Interviewer: The target is a tRNA-splicing endonuclease subunit Sen15 domain-containing protein from Cantharellales.

Target sequence: MEGHPCVRDPLLELCIAHHVSYKYNDLQTVCARYPKHAQSLFQTYNDMIYVQQWVDVNVVEIAELSRAIVTGRKAADEPMRIVVPCSLSENLSIKWLNDVFQNCSPIPNEIWIGIVGDDSSMVYYKLSKGIVKPPM

Starting minibinder: MSDLSAEEQLRRFSQIFNFDDEQYEYFMSELENAPDPDEFKLLVASLKDEDGETWGIVLYTDGGTPSAHIYREN

Folding the sequences together gives this model.
């Protein structure tokens, strides 16, 4: 009874079987801290790991944005990407985008926005920022 | 990374950045008339920030990946 395997919490055993337990606790703590964005953060994090099978996936809190982002690589030899989980219910602005770029260190040339729909579907948008209009 | 149609992807992008109905209908018309849906480049939208600066947005697909480029207009 006192911590023996035969009395394990069934949810913990499920997490261990899917290699989610160590990430789950960290993610759950961050989701509790930013409840407005918890659903989009949770679904984006899980999509990156389970569906996209990215590696080195980490949740990073950015206090200036009052939210968390997710970083990761598509494969071990690929560059690190910054993904900002968002819900379709949000209204974002150009100022918000500038704040995202300015609060990443080093300041990135591009970011990704993971948009979670009402049906839990995911779409990722690549956003880049420049000084001049690109050729049309 | 995405299994949504280009139309649904544009709708979601337009919703989260709060494009007005006229901008959305224009973008949808351009998407419907595009000669190559896999190499698609859309209208530049002009938006003002809180400081009065004008920004442009170019929407495009890059090998099937929905993308946007945001730039400062003078």
């Amino acid at each position: 009874m006192e911590g023996h395997p035969c009395v394990r919490d069934p949810l913990l055993e499920l997490c261990i079987a899917h290699h989610v337990s160590y990430k789950y606790n960290d993610l759950q703590t961050v989701c509790a801290r930013y409840p407005k964005h918890a659903q989009s953060l949770f679904q984006t994090y899980n999509d990156m790991i389970y569906v996209q099978q990215w590696v080195d996936v980490n949740v990073v809190e950015i206090a200036e944005l009052s939210r968390a982002i997710v970083t990761g690589r598509k494969a071990a030899d690929e560059p690190m990407r910054i993904v900002v989980p968002c819900s379709l219910s949000e209204n974002l602005s150009i100022k918000w985008l500038n704040d995202v770029f300015q609060n990443c260190s080093p300041i990135p040339n591009e970011i990704w926005i993971g948009i979670v729909g009402d049906d839990s579907s995911m779409v990722y948008y690549k956003l880049s920022k420049g000084i001049v209009k690109p050729p049309m | 990374m995405s299994d949504l149609s280009a139309e649904e992807q544009l709708r979601r992008f337009s919703q989260i950045f709060n494009f007005d109905d006229e901008q959305y209908e224009y973008f949808m018309s351009e998407l419907e008339n595009a000669p190559d849906p896999d190499e698609f480049k859309l209208l530049v939208a002009s938006l003002k920030d809180e400081d009065g600066e004008t920004w442009g947005i170019v929407l495009y697909t890059d090998g099937g990946t929905p993308s946007a480029h945001i730039y400062r207009e003078n």

Designer: All structures and binding effects here are computed rather than measured.

Interviewer: Binder S2 grazes target V123, and binder A68 makes backbone hydrogen bonds with target K126 and S128. How does S2E+A68Q affect recognition?

Designer: Predicted recognition suffers, and no reliable pose emerges. Glutamine may crowd the paired strands, but the two changes can't be separated. The starting design remains our template, the best so far.

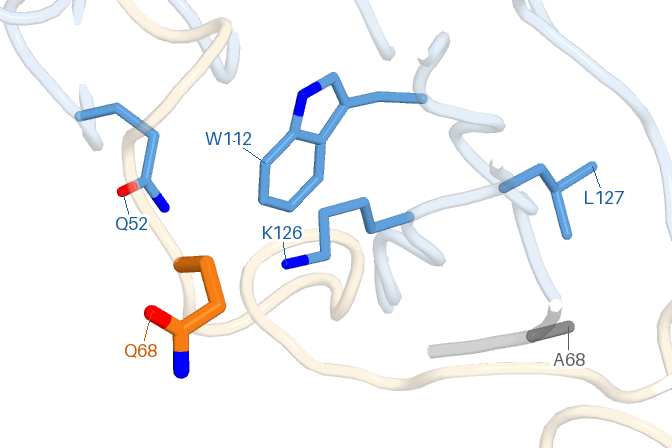
A68Q overlaid on the earlier pose near target Q52, W112, K126 and L127, with the old side chain gray, the new one orange and target residues blue. Dashes in these pictures mark polar contacts in a single prediction; the text follows the consensus of the predictions, so the two can differ.

Interviewer: Binder L47 rests against target I94. Would L47I bind better or worse than the template?

Designer: About the same, in the model. Isoleucine still meets I94, plausibly because it is just as large and greasy. The template stays.

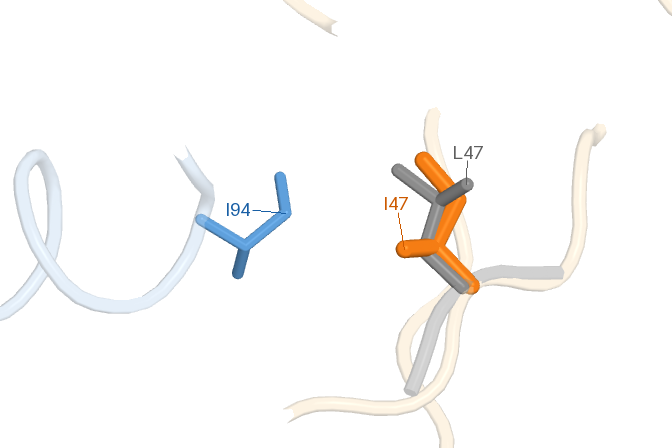
L47I beside target I94.

Interviewer: Binder I16, in the first helix, touches target L92 and I115 and shares a backbone hydrogen bond with L92. Does I16S hurt binding?

Designer: Yes, it's predicted to, and the placement becomes uncertain. A small, polar serine probably leaves that hydrophobic patch uncovered. We keep isoleucine.

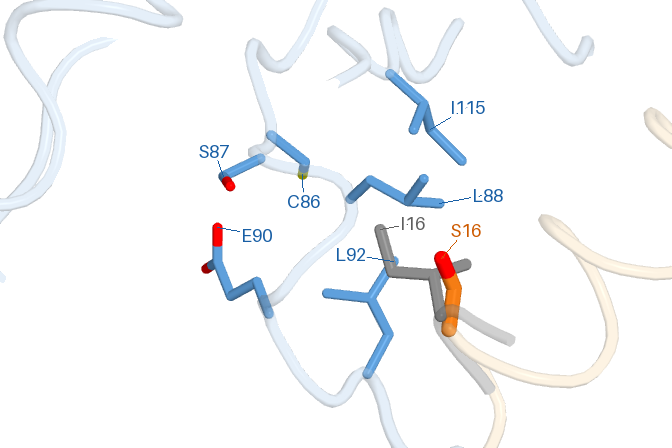
I16S near target L88, L92 and I115.

Interviewer: Binder Q9 hydrogen-bonds to target Y125 through a backbone atom, while A34 sits in a loop without lasting target contact. Is binding better after Q9F+A34R, or not?

Designer: Better, the model says, so this becomes the template. Neither new residue holds a contact. Elsewhere, binder F17 gains target I94 and binder D62 settles against target K126, while binder L4 and R12 lose contacts, including R12's salt bridge to target D119. The interface seems to shift, but neither change can take the credit.

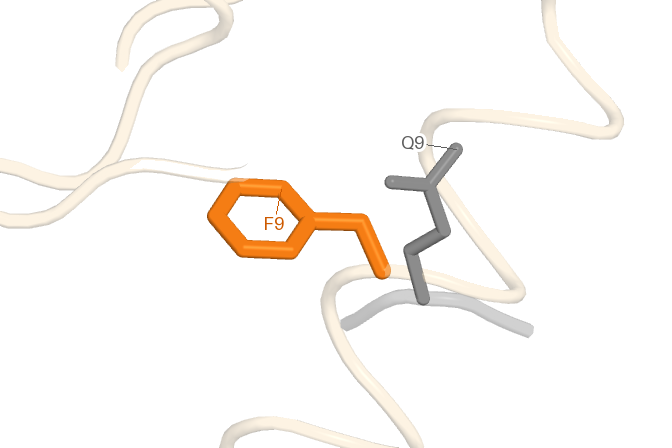
Q9F with the old binder overlaid on the new pose and no target residue close enough to draw.

Interviewer: On the binder's third strand, H69 hydrogen-bonds to target S128 and touches K129. Binder I70 also touches K129, and its backbone pairs with target S128 and G130. What does H69I+I70L do to recognition?

Designer: Computed recognition declines, with no dependable pose, so neither is adopted. Either change might disturb the strand pairing.

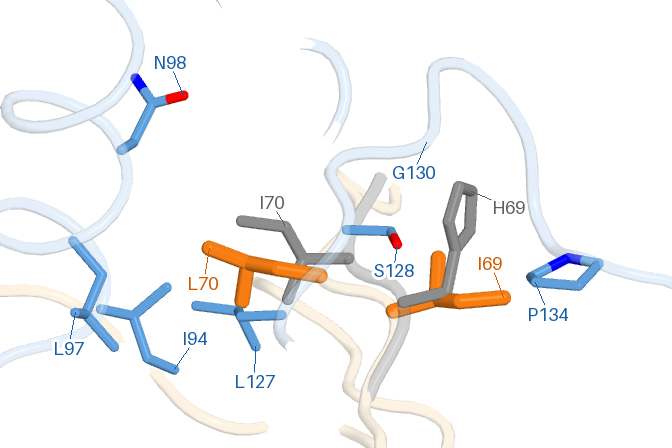
H69I+I70L near target I94, L97, S128 and P134.

Interviewer: Would H69I alone, replacing that partner of target S128 and K129, bind better or worse?

Designer: Worse, by prediction, and again the pose is unresolved. This change is enough to do harm, probably because isoleucine lacks histidine's flat ring and side-chain hydrogen bonding. Histidine stays.

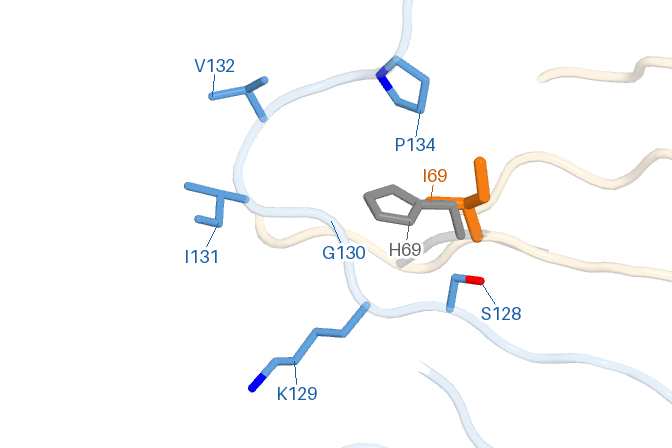
H69I near target S128, K129, V132 and P134.

Interviewer: Binder G56, in the second strand, has no regular contact with the target. Does G56F hurt?

Designer: Yes, predicted binding falls sharply, and the binder can't be placed with confidence. Contacts don't explain it, though a ring may not fit where the fold has glycine. The template stands.

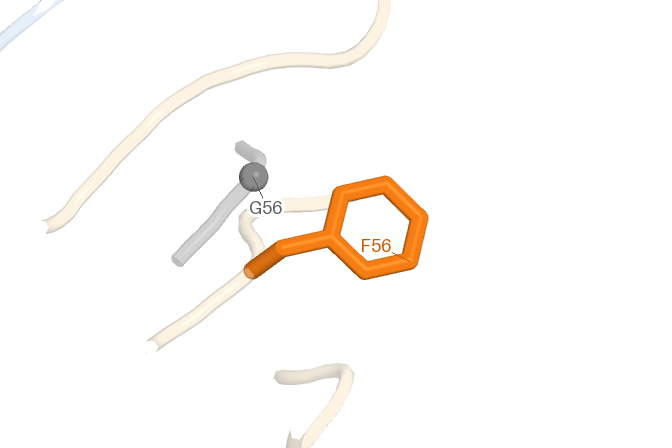
G56F, with no target residue close enough to draw.

Interviewer: Binder V44 and L59, in the first and second strands, hold no target contacts in the template, while H69 meets target S128 and K129. Is binding better after V44F+L59H+H69I?

Designer: No, it's modelled as far worse, without a credible pose, and we drop it. H69I is already harmful alone, so this says little about either of the others.

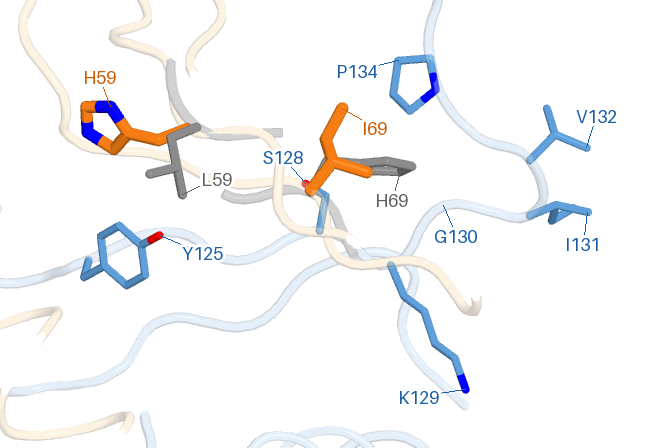
L59H and H69I near target Y125, S128, K129 and P134.

Interviewer: Binder S67, in the third strand, lies against target K126. How does S67V affect recognition?

Designer: It's expected to weaken, and no clear arrangement appears. Valine usually suits strands, but a small polar group may fit better beside this lysine. We retain serine.

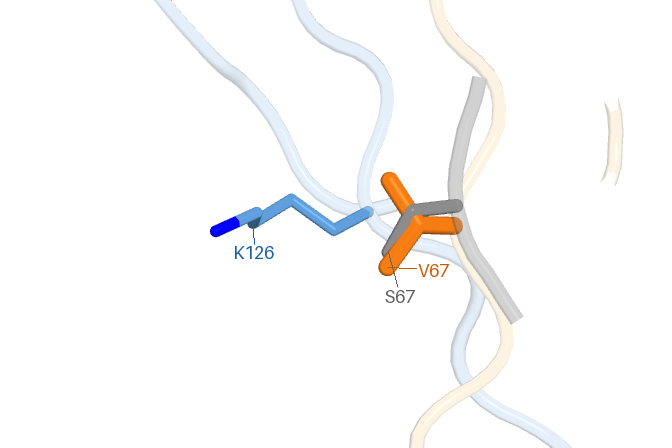
S67V beside target K126.

Interviewer: Binder V44 and the second strand's T54 have no persistent target contacts. Binder I70 pairs with target S128 and G130 and touches K129. Would V44F+T54D+I70L bind better or worse?

Designer: Far better, according to the prediction, and it's the new template. F44 reaches target K133, L70 keeps the backbone pairing, and D54 makes no steady contact. Binder E8 gains a hydrogen bond to target Y125, and binder R12 now meets target L88 and I115. An aromatic ring along lysine's hydrocarbon stem could help, but no change is isolated. V44F and I70L both appeared in poorer designs, each time alongside H69I.

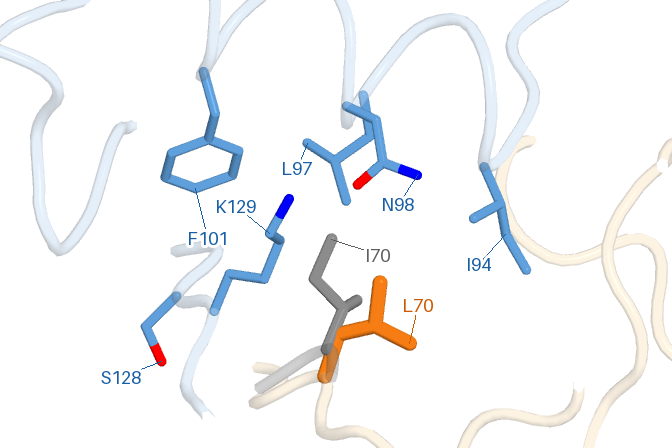
I70L near target I94, L97, N98 and F101.

Interviewer: Binder D62 forms a salt bridge with target K126, binder S67 touches that lysine, and binder L70 pairs with target S128 and G130. Does D62Q+S67W+L70H hurt?

Designer: Yes, severely in the model, which finds no trustworthy pose. Losing the charge, crowding K126 or putting a polar ring near the target's hydrophobic helix face could each contribute. None is kept.

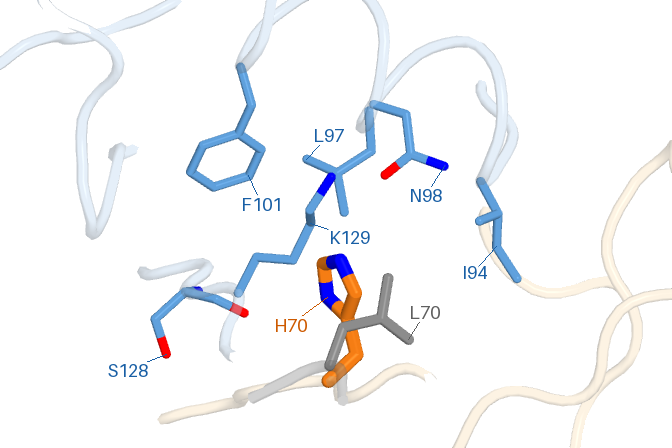
L70H overlaid on the earlier pose near target I94, L97, N98 and F101.

Interviewer: Binder L70 has those backbone bonds to target S128 and G130, and binder R72, in a loop, brushes target G130 and I131. Is binding better after L70M+R72Y?

Designer: No, it's predicted to be much worse, so the template holds. M70 preserves the pairing and adds contact with target I94 and L97, while Y72 still only brushes its neighbours. Other contacts appear too, but binder E8 and E50 lose hydrogen bonds to target Y125 and K95, and binder I16 leaves target L127. Those losses may outweigh the gains, though I can't say which change causes them.

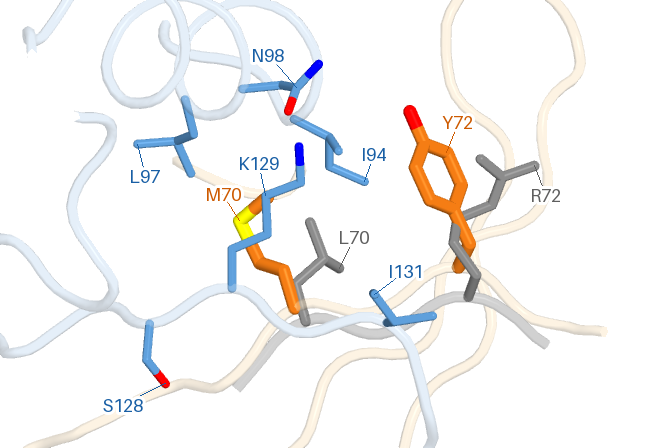
L70M+R72Y near target I94, L97, K129 and I131.

Interviewer: Binder L47, in the first strand, still leans on target I94. What does L47V do to recognition?

Designer: Predicted recognition improves, and valine joins the template. It only skims I94, while binder E50 gains contact with target K95. Since isoleucine made no real difference, smaller size is a likelier reason than branching, perhaps letting the adjacent loop settle closer.

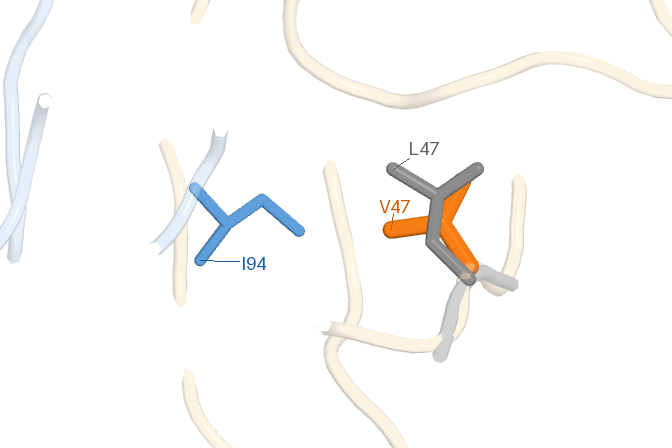
L47V beside target I94.

Interviewer: Binder L59 has no sustained contact with the target. Would L59H alone bind better or worse?

Designer: Much worse, the model suggests, and the pose is lost to uncertainty. Contacts offer no explanation; leucine may support the binder's core in a way polar histidine can't. Leucine stays.

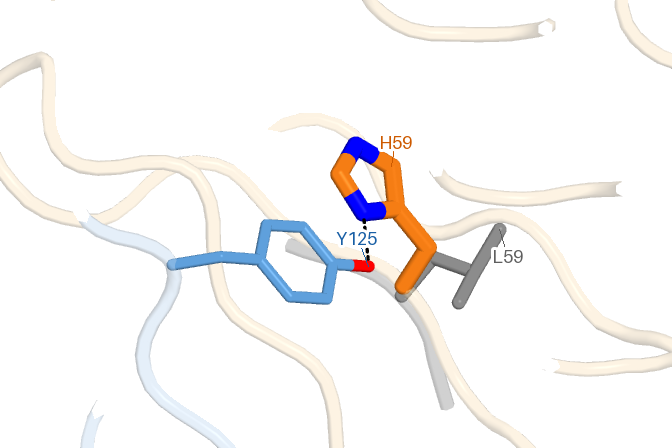
L59H near target Y125.

Interviewer: Binder M28 in the second helix, L59 in the second strand and E73 near the end all lack steady target contacts. Does M28L+L59H+E73L hurt?

Designer: Yes, the computed loss is large, with no convincing pose, and we discard it. L59H could account for that alone; the other changes evidently don't rescue it.

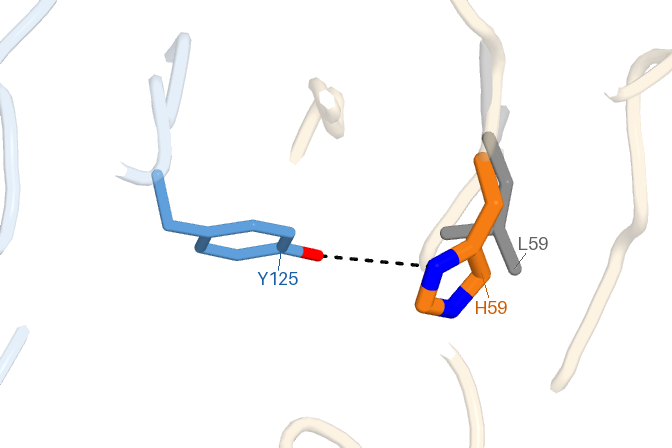
L59H near target Y125.

Interviewer: Binder F17 contacts target I94 and L127, and Y26 in the binder's second helix has no lasting partner on the target. Binder H69 hydrogen-bonds to target S128 and touches K129 and P134. Is binding better after F17Q+Y26F+H69I?

Designer: No, it's expected to be far worse, and the placement is unreliable. Glutamine probably covers the hydrophobic patch poorly, but with H69I present I can't apportion the blame. The template is unchanged.

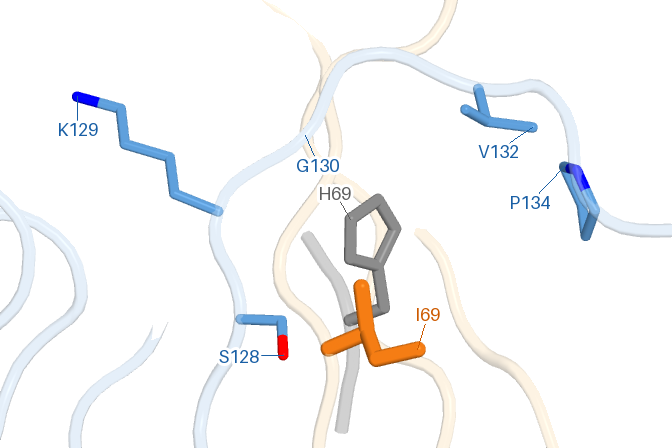
H69I near target S128, K129, V132 and P134.

Interviewer: Which design comes out best overall?

Designer: The one carrying Q9F+A34R+V44F+L47V+T54D+I70L. It has a confidently modelled interface and is predicted to bind far better than the start.

Its sequence: MSDLSAEEFLRRFSQIFNFDDEQYEYFMSELENRPDPDEFKLLFASVKDEDGEDWGIVLYTDGGTPSAHLYREN

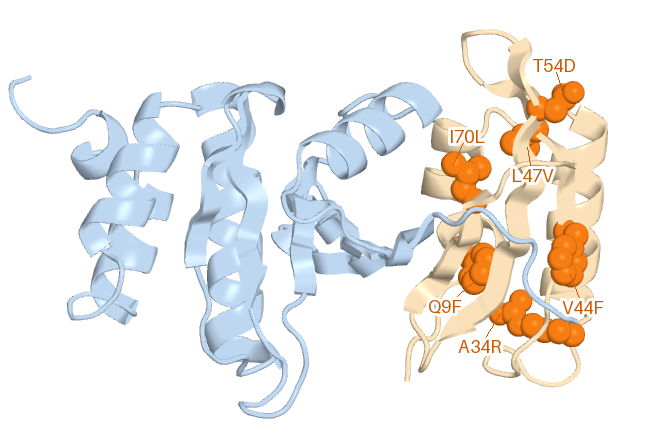
The final complex, with the target pale blue, the binder pale orange and side chains that differ from the start as orange spheres.

Interviewer: What does this target want from a binder?

Designer: The predictions favor a strand whose backbone pairs with target K126, S128 and G130, here through binder P66, A68 and L70. Along it they favor small residues at binder 67 and probably 68, and histidine at 69 to hydrogen-bond with target S128. Binder D62 offers target K126 a negative charge, and aromatic F44 and Y71 lie against the target loop around K133.

They also favor hydrophobic side chains at binder 13, 16 and 17, covering target L92, I94, Y125 and L127, with a compact valine at binder 47. Of those helix positions, only 16 is tested alone.

The changes to avoid are serine at binder 16, valine at 67 and isoleucine at 69, along with phenylalanine at 56 and histidine at 59, two positions that seem to matter for the binder's own fold.